The target is a DUF4398 domain-containing protein from a Pseudobdellovibrionaceae bacterium.

Target sequence: MFIFIATACETIPPPLESYTLARTAIVYATKVKAARYSPGNWHKAENYFRQAERMFRNKEYEKADKLFKLARDHAEKAENIARLKIQAETGGY

Starting nanobody binder, numbered sequentially along the chain: QVQLVESGGGSVQAGGSLRLSCAASGKTSSIRALGWFRQAPGKEREGVAALITSDGSTYYADSVKGRFTVSLDNAKNTVYLQMNSLKPEDTALYYCAAQSFRLGGLLDPELYAYWGQGTQVTVSA

Folding the sequences together gives this model.
């Protein structure tokens, strides 16, 4: 109503980019069966993504952003490991 | 860490019914969607029916709408596929699958991370 800006606090925007990149990484990992070929990284991606979603719902956006980035990192590792193991199974050498 | 086991397959004459079951175990609280897929010899695996666990929404391939019903018993962590008015074209190996992320593509087998071993359904003319 009268002062809408007395506070010095900076608002952190919802981490939509980190969410989108994490979700995209999970889609690619799923398509190469990463849950089979890299179960450790796959499950870390699941756990970090679920934690990130909880932080997002609670509007703890800085925490959510970090957790989406961790989920992305593990999903990308899972994808890379899966691609290497698939290539080994198909006789790459 | 999700295991899926199908049962209830068998042989039936055209017009008959079967009910498939898929028991989920392990980290079942992480499951966001459950789907039924099938693969006939020489064909690609195709989506048949799916259910979203949070609200019970269901989705069906056009070829089975009105004949098949998917349902979930949360207490038993078991998803069912009721198949009525079966046709020879329904002959296939039927798979249960799970999404652990909210990815969409509920009838797209490429977006499912966890799979059962399958149960055979054979429909004779």

Every structure and outcome here is computed, and none is a binding measurement.

The binder's S30, in CDR1, grazes target R50, while its L106, in CDR3, has no steady contact. Does S30I+L106Y weaken the interaction?

Prediction: No, the interaction tightens, and this mutant becomes the baseline. I30 packs against R50, while Y106 makes no steady contact. Isoleucine may suit the arginine's hydrocarbon stem, but neither mutation is tested alone.

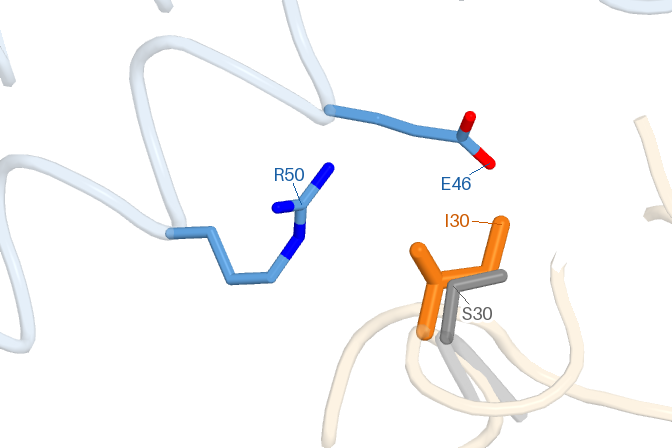
S30I near target E46 and R50, with the old side chain gray, the new one orange and target residues blue. Here and below, any dashes link polar atoms that lie close in one sampled model; the description keeps to bonds found in a majority of the models.

In CDR3, L111 rests against target K31. Does L111F make the nanobody a weaker binder?

Prediction: Yes, much weaker. F111 packs against target V27 as well as K31, so added contact is no guarantee of improvement. The rigid ring may fit this spot poorly.

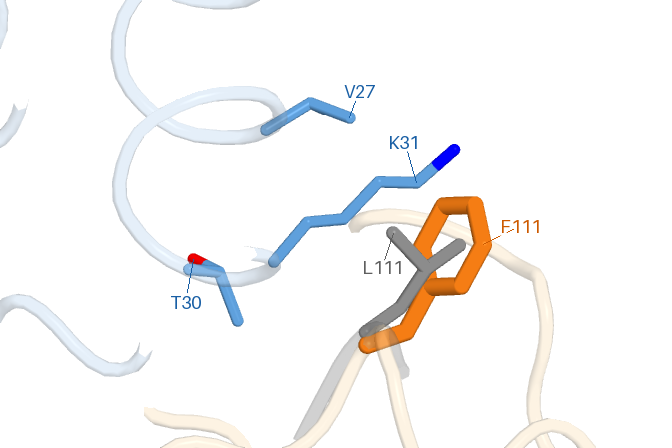
L111F with target V27, T30 and K31.

Y112, also in CDR3, only brushes target T30. Should I expect Y112L to leave binding intact, or change it?

Prediction: Change it, much for the worse. The model finds no reliable placement for the binder. So light a contact does not explain the loss on this baseline.

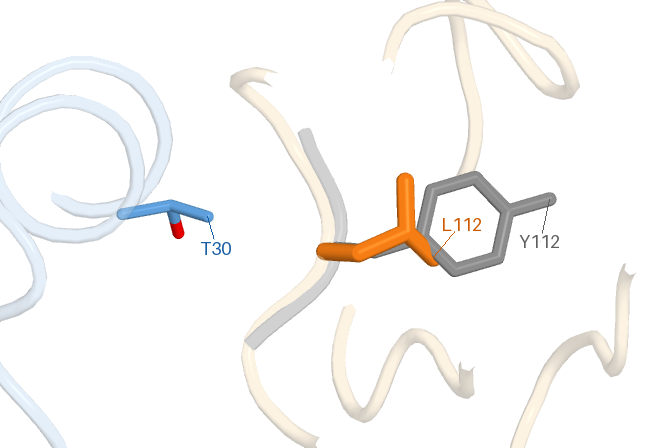
Y112L near target T30, overlaid on the earlier pose.

The ring of CDR3's F101 lies against target I26, W42, E46 and F49. Does F101Y reduce binding?

Prediction: Yes, it reduces it. Y101 keeps those neighbors and adds a hydrogen bond to the E46 backbone. That bond may not repay the cost of fitting a hydroxyl into a snug, largely hydrophobic site.

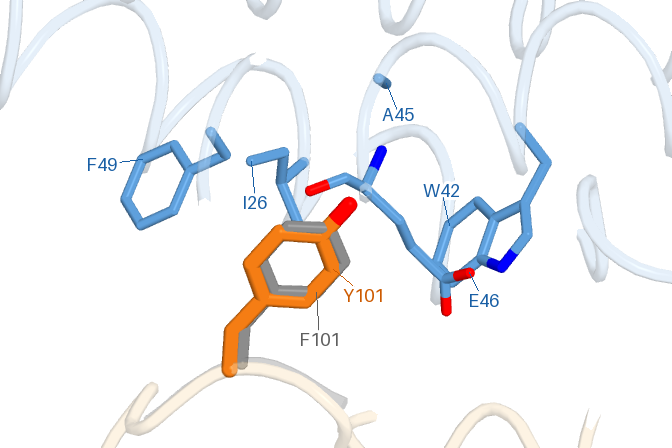
F101Y among target I26, W42, A45, E46 and F49.

The binder's I30 packs against target R50, and S100 in CDR3 both packs against and hydrogen-bonds to target E46. Does I30H+S100G weaken the interaction?

Prediction: Yes, severely. The binder shifts, and neither new residue holds a steady contact. Glycine lacks serine's hydroxyl and histidine is more polar than isoleucine, so either could be responsible.

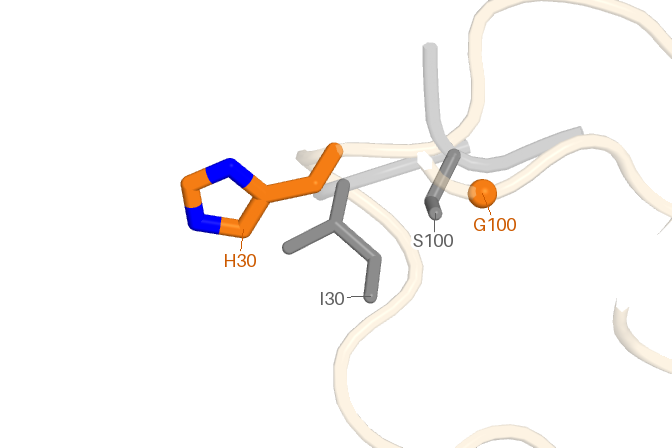
I30H+S100G, with the old binder overlaid on the new pose.

G104 in CDR3 makes glancing contact with target R23. Does G104W make the nanobody a weaker binder?

Prediction: Yes, far weaker. Tryptophan still only grazes R23, and the neighboring binder residue L103 loses its backbone hydrogen bond to that arginine. The loop may need glycine's small size or flexibility.

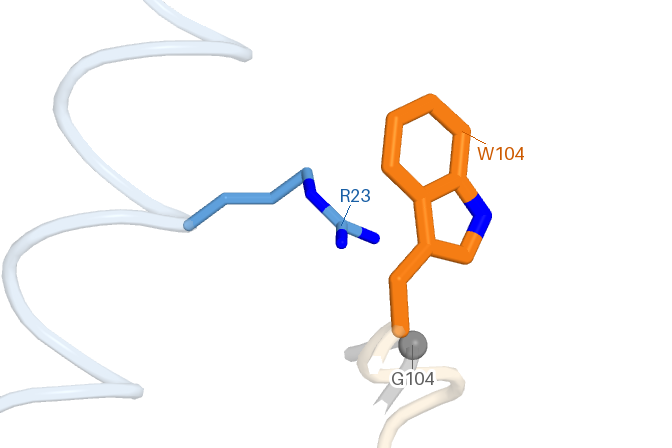
G104W beside target R23.

A113 in CDR3 sits against target W42. Should I expect A113L to leave binding intact, or change it?

Prediction: Change it, sharply for the worse. No dependable binding arrangement emerges. There is probably room for a methyl group beside the tryptophan, but not for leucine.

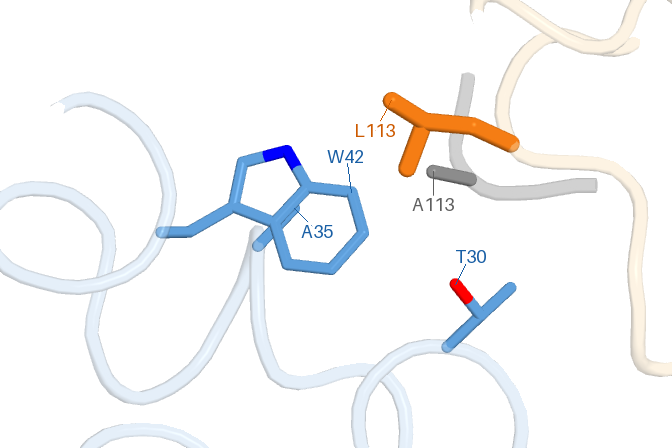
A113L with target T30, A35 and W42.

CDR3's L103 packs against target I26 and V27, and its backbone hydrogen-bonds to target R23. Does L103Q reduce binding?

Prediction: Yes, greatly, and the binder's position becomes uncertain. Glutamine retains the backbone groups, so the likelier problem is a polar amide facing two hydrophobic side chains.

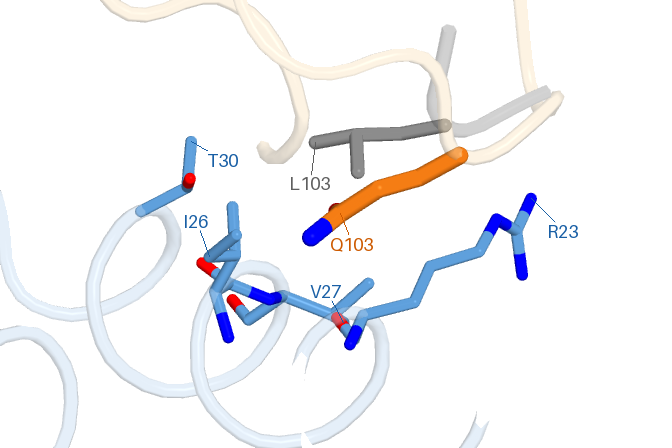
L103Q overlaid on the earlier pose, with target R23, I26, V27 and T30.

R102 in CDR3 lightly touches target R23. Does R102I weaken the interaction?

Prediction: No, the interaction tightens, and R102I joins the baseline. I102 touches R23 just as lightly, so the contacts offer no explanation. Removing a positive charge near the target's arginine may help.

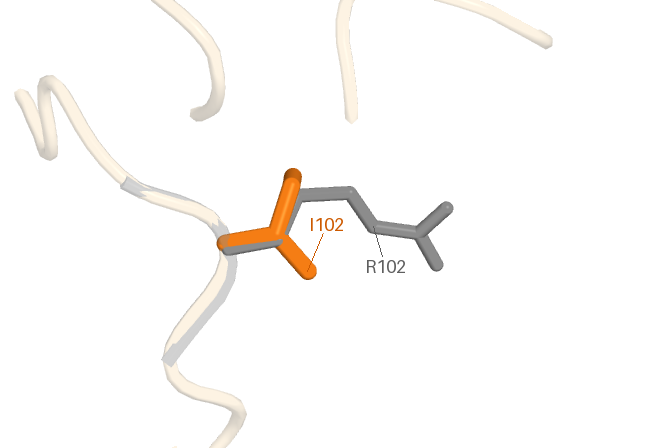
Close-up of R102I.

R32 in CDR1 forms a salt bridge with target E53 while lying near the like charge of target R50. Y114 in CDR3 hydrogen-bonds to target W42 and E46. Does R32W+Y114H make the nanobody a weaker binder?

Prediction: Yes, much weaker, with no trustworthy pose. Tryptophan cannot form the salt bridge, and the shorter histidine may not reach tyrosine's partners. Their separate effects are unknown.

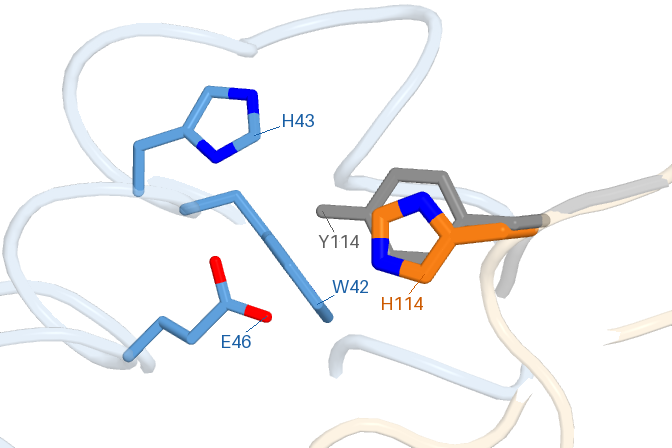
Y114H with target W42, H43 and E46.

In the current baseline, the binder's F101 contacts target I26, W42, A45, E46 and F49. Should I expect F101W to leave binding intact, or change it?

Prediction: Change it, heavily for the worse. W101 keeps these contacts except for A45, and binder S100 stops packing against E46. Together with the tyrosine result, this suggests a site sized for phenylalanine.

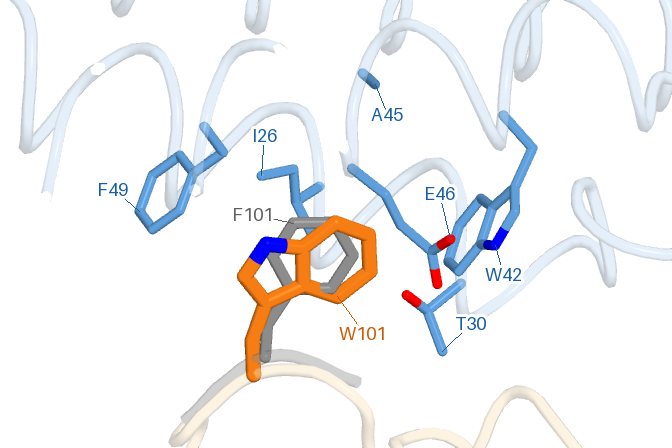
F101W among target I26, T30, W42, A45, E46 and F49.

With R102I in place, the binder's Y112 still just brushes target T30. Does Y112L reduce binding on this baseline?

Prediction: No, it increases it, and the mutation is kept. L112 itself only skims T30, but binder Q99 gains a hydrogen bond to that residue. Target R50 also picks up packing from binder R32 and a hydrogen bond from the backbone of binder I30.

The same mutation fared very badly before, and R102I is the only sequence difference. Its effect appears to depend on the rest of the loop, though the contacts do not show how.

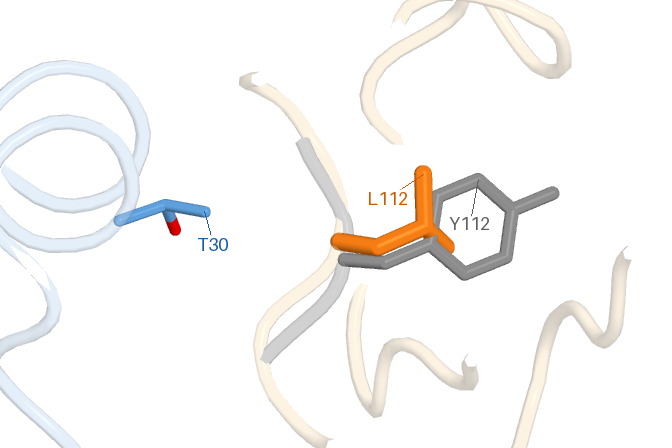
Y112L near target T30.

The binder's S100 now hydrogen-bonds to target R50 through its backbone, besides packing and hydrogen-bonding with target E46. Its neighbor F101 lies against target I26, W42, E46 and F49. Does S100E+F101Y weaken the interaction?

Prediction: Yes, drastically, leaving no convincing placement. Glutamate would bring a negative charge up to E46, and F101Y alone was unfavorable on an earlier baseline. Both may contribute.

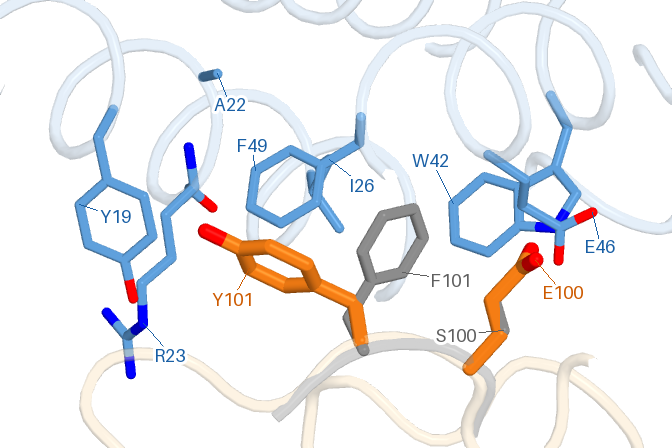
S100E+F101Y overlaid on the earlier pose, with target residues including I26, W42, E46 and F49.

The binder's L111 now sits loosely against target V27, T30 and K31. Does L111Q make the nanobody a weaker binder?

Prediction: Yes, far weaker, and the model cannot place it reliably. Since phenylalanine also fared badly, this position seems to need both leucine's shape and its nonpolar character, however light the contacts.

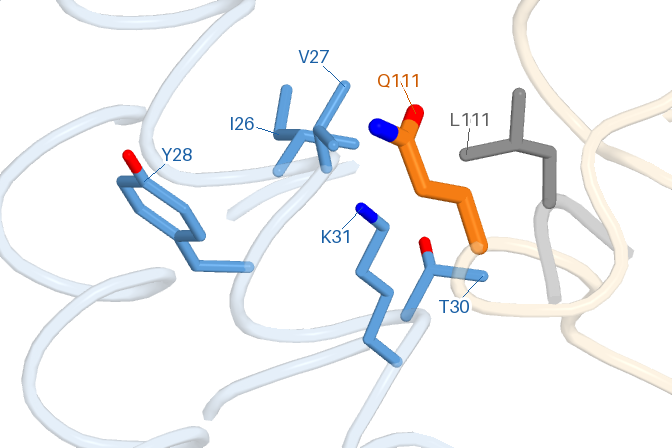
L111Q overlaid on the earlier pose, with target residues including V27, T30 and K31.

Neither S57 in CDR2 nor D108 in CDR3 steadily touches the target. Should I expect S57T+D108N to leave binding intact, or change it?

Prediction: Leave it about intact, and the baseline stays. Neither replacement gains a steady contact, which probably explains why an added methyl and a lost charge matter so little.

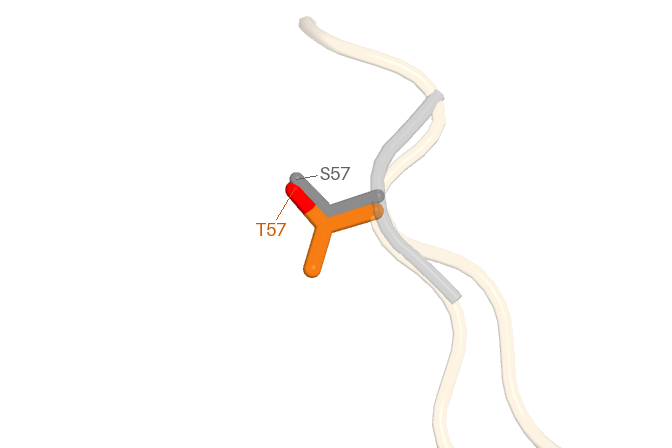
Close-up of S57T.

I52 and S57, both in CDR2, lack any lasting target contact. Does I52V+S57T reduce binding?

Prediction: No, binding holds at about the same level, and the baseline is retained. These conservative replacements also make no steady contact, consistent with CDR2 contributing little directly.

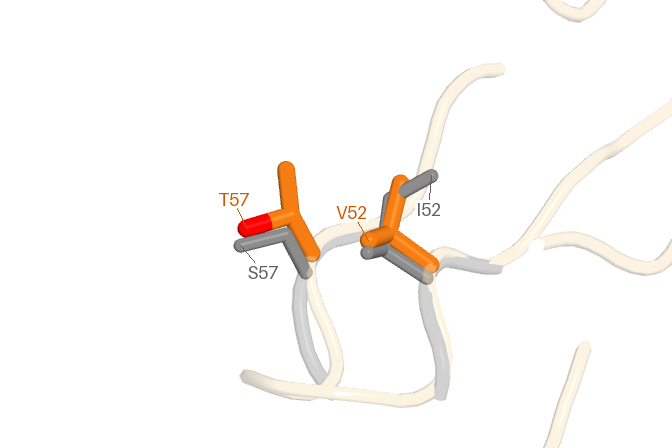
Close-up of I52V+S57T.

The best design carries S30I+R102I+L106Y+Y112L. It is predicted to bind far better than the starting nanobody, with a confidently modelled interface.

Final sequence: QVQLVESGGGSVQAGGSLRLSCAASGKTSIIRALGWFRQAPGKEREGVAALITSDGSTYYADSVKGRFTVSLDNAKNTVYLQMNSLKPEDTALYYCAAQSFILGGYLDPELLAYWGQGTQVTVSA

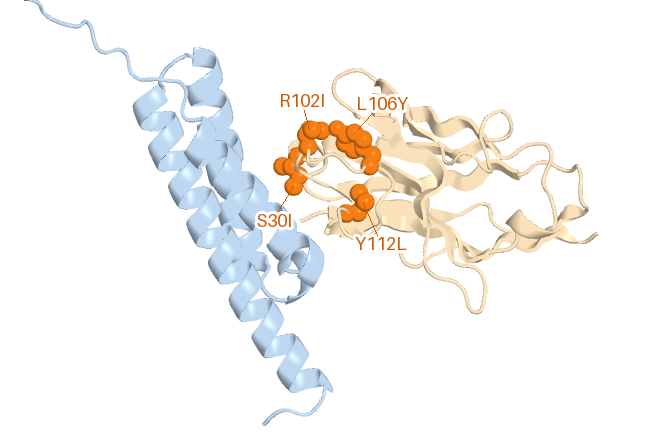
The final complex, with the target pale blue, the binder pale orange and the side chains changed from the start as orange spheres.

The predictions favor a binder that meets this target's helices mainly through CDR3. The hydrophobic contacts call for phenylalanine at binder position 101, against target I26, W42 and F49, and leucine at 103, against target I26 and V27. They also favor a small alanine at 113 beside target W42, glycine at 104 and leucine at 111.

Around these, the modelled interface uses hydrogen bonds: binder S100 and framework Q1 to target E46, Y114 to target W42 and E46, and Q99 to target T30. Binder I30 and R32 meet target R50. These roles are less certain, because none of these residues is mutated alone. Isoleucine is favored over arginine at binder position 102, and leucine at 112 is favored only alongside it.

The predictions argue against extra bulk at binder positions 101, 104, 111 and 113, against polar groups at 101, 103 and 111, and, more tentatively, against a negative charge facing target E46.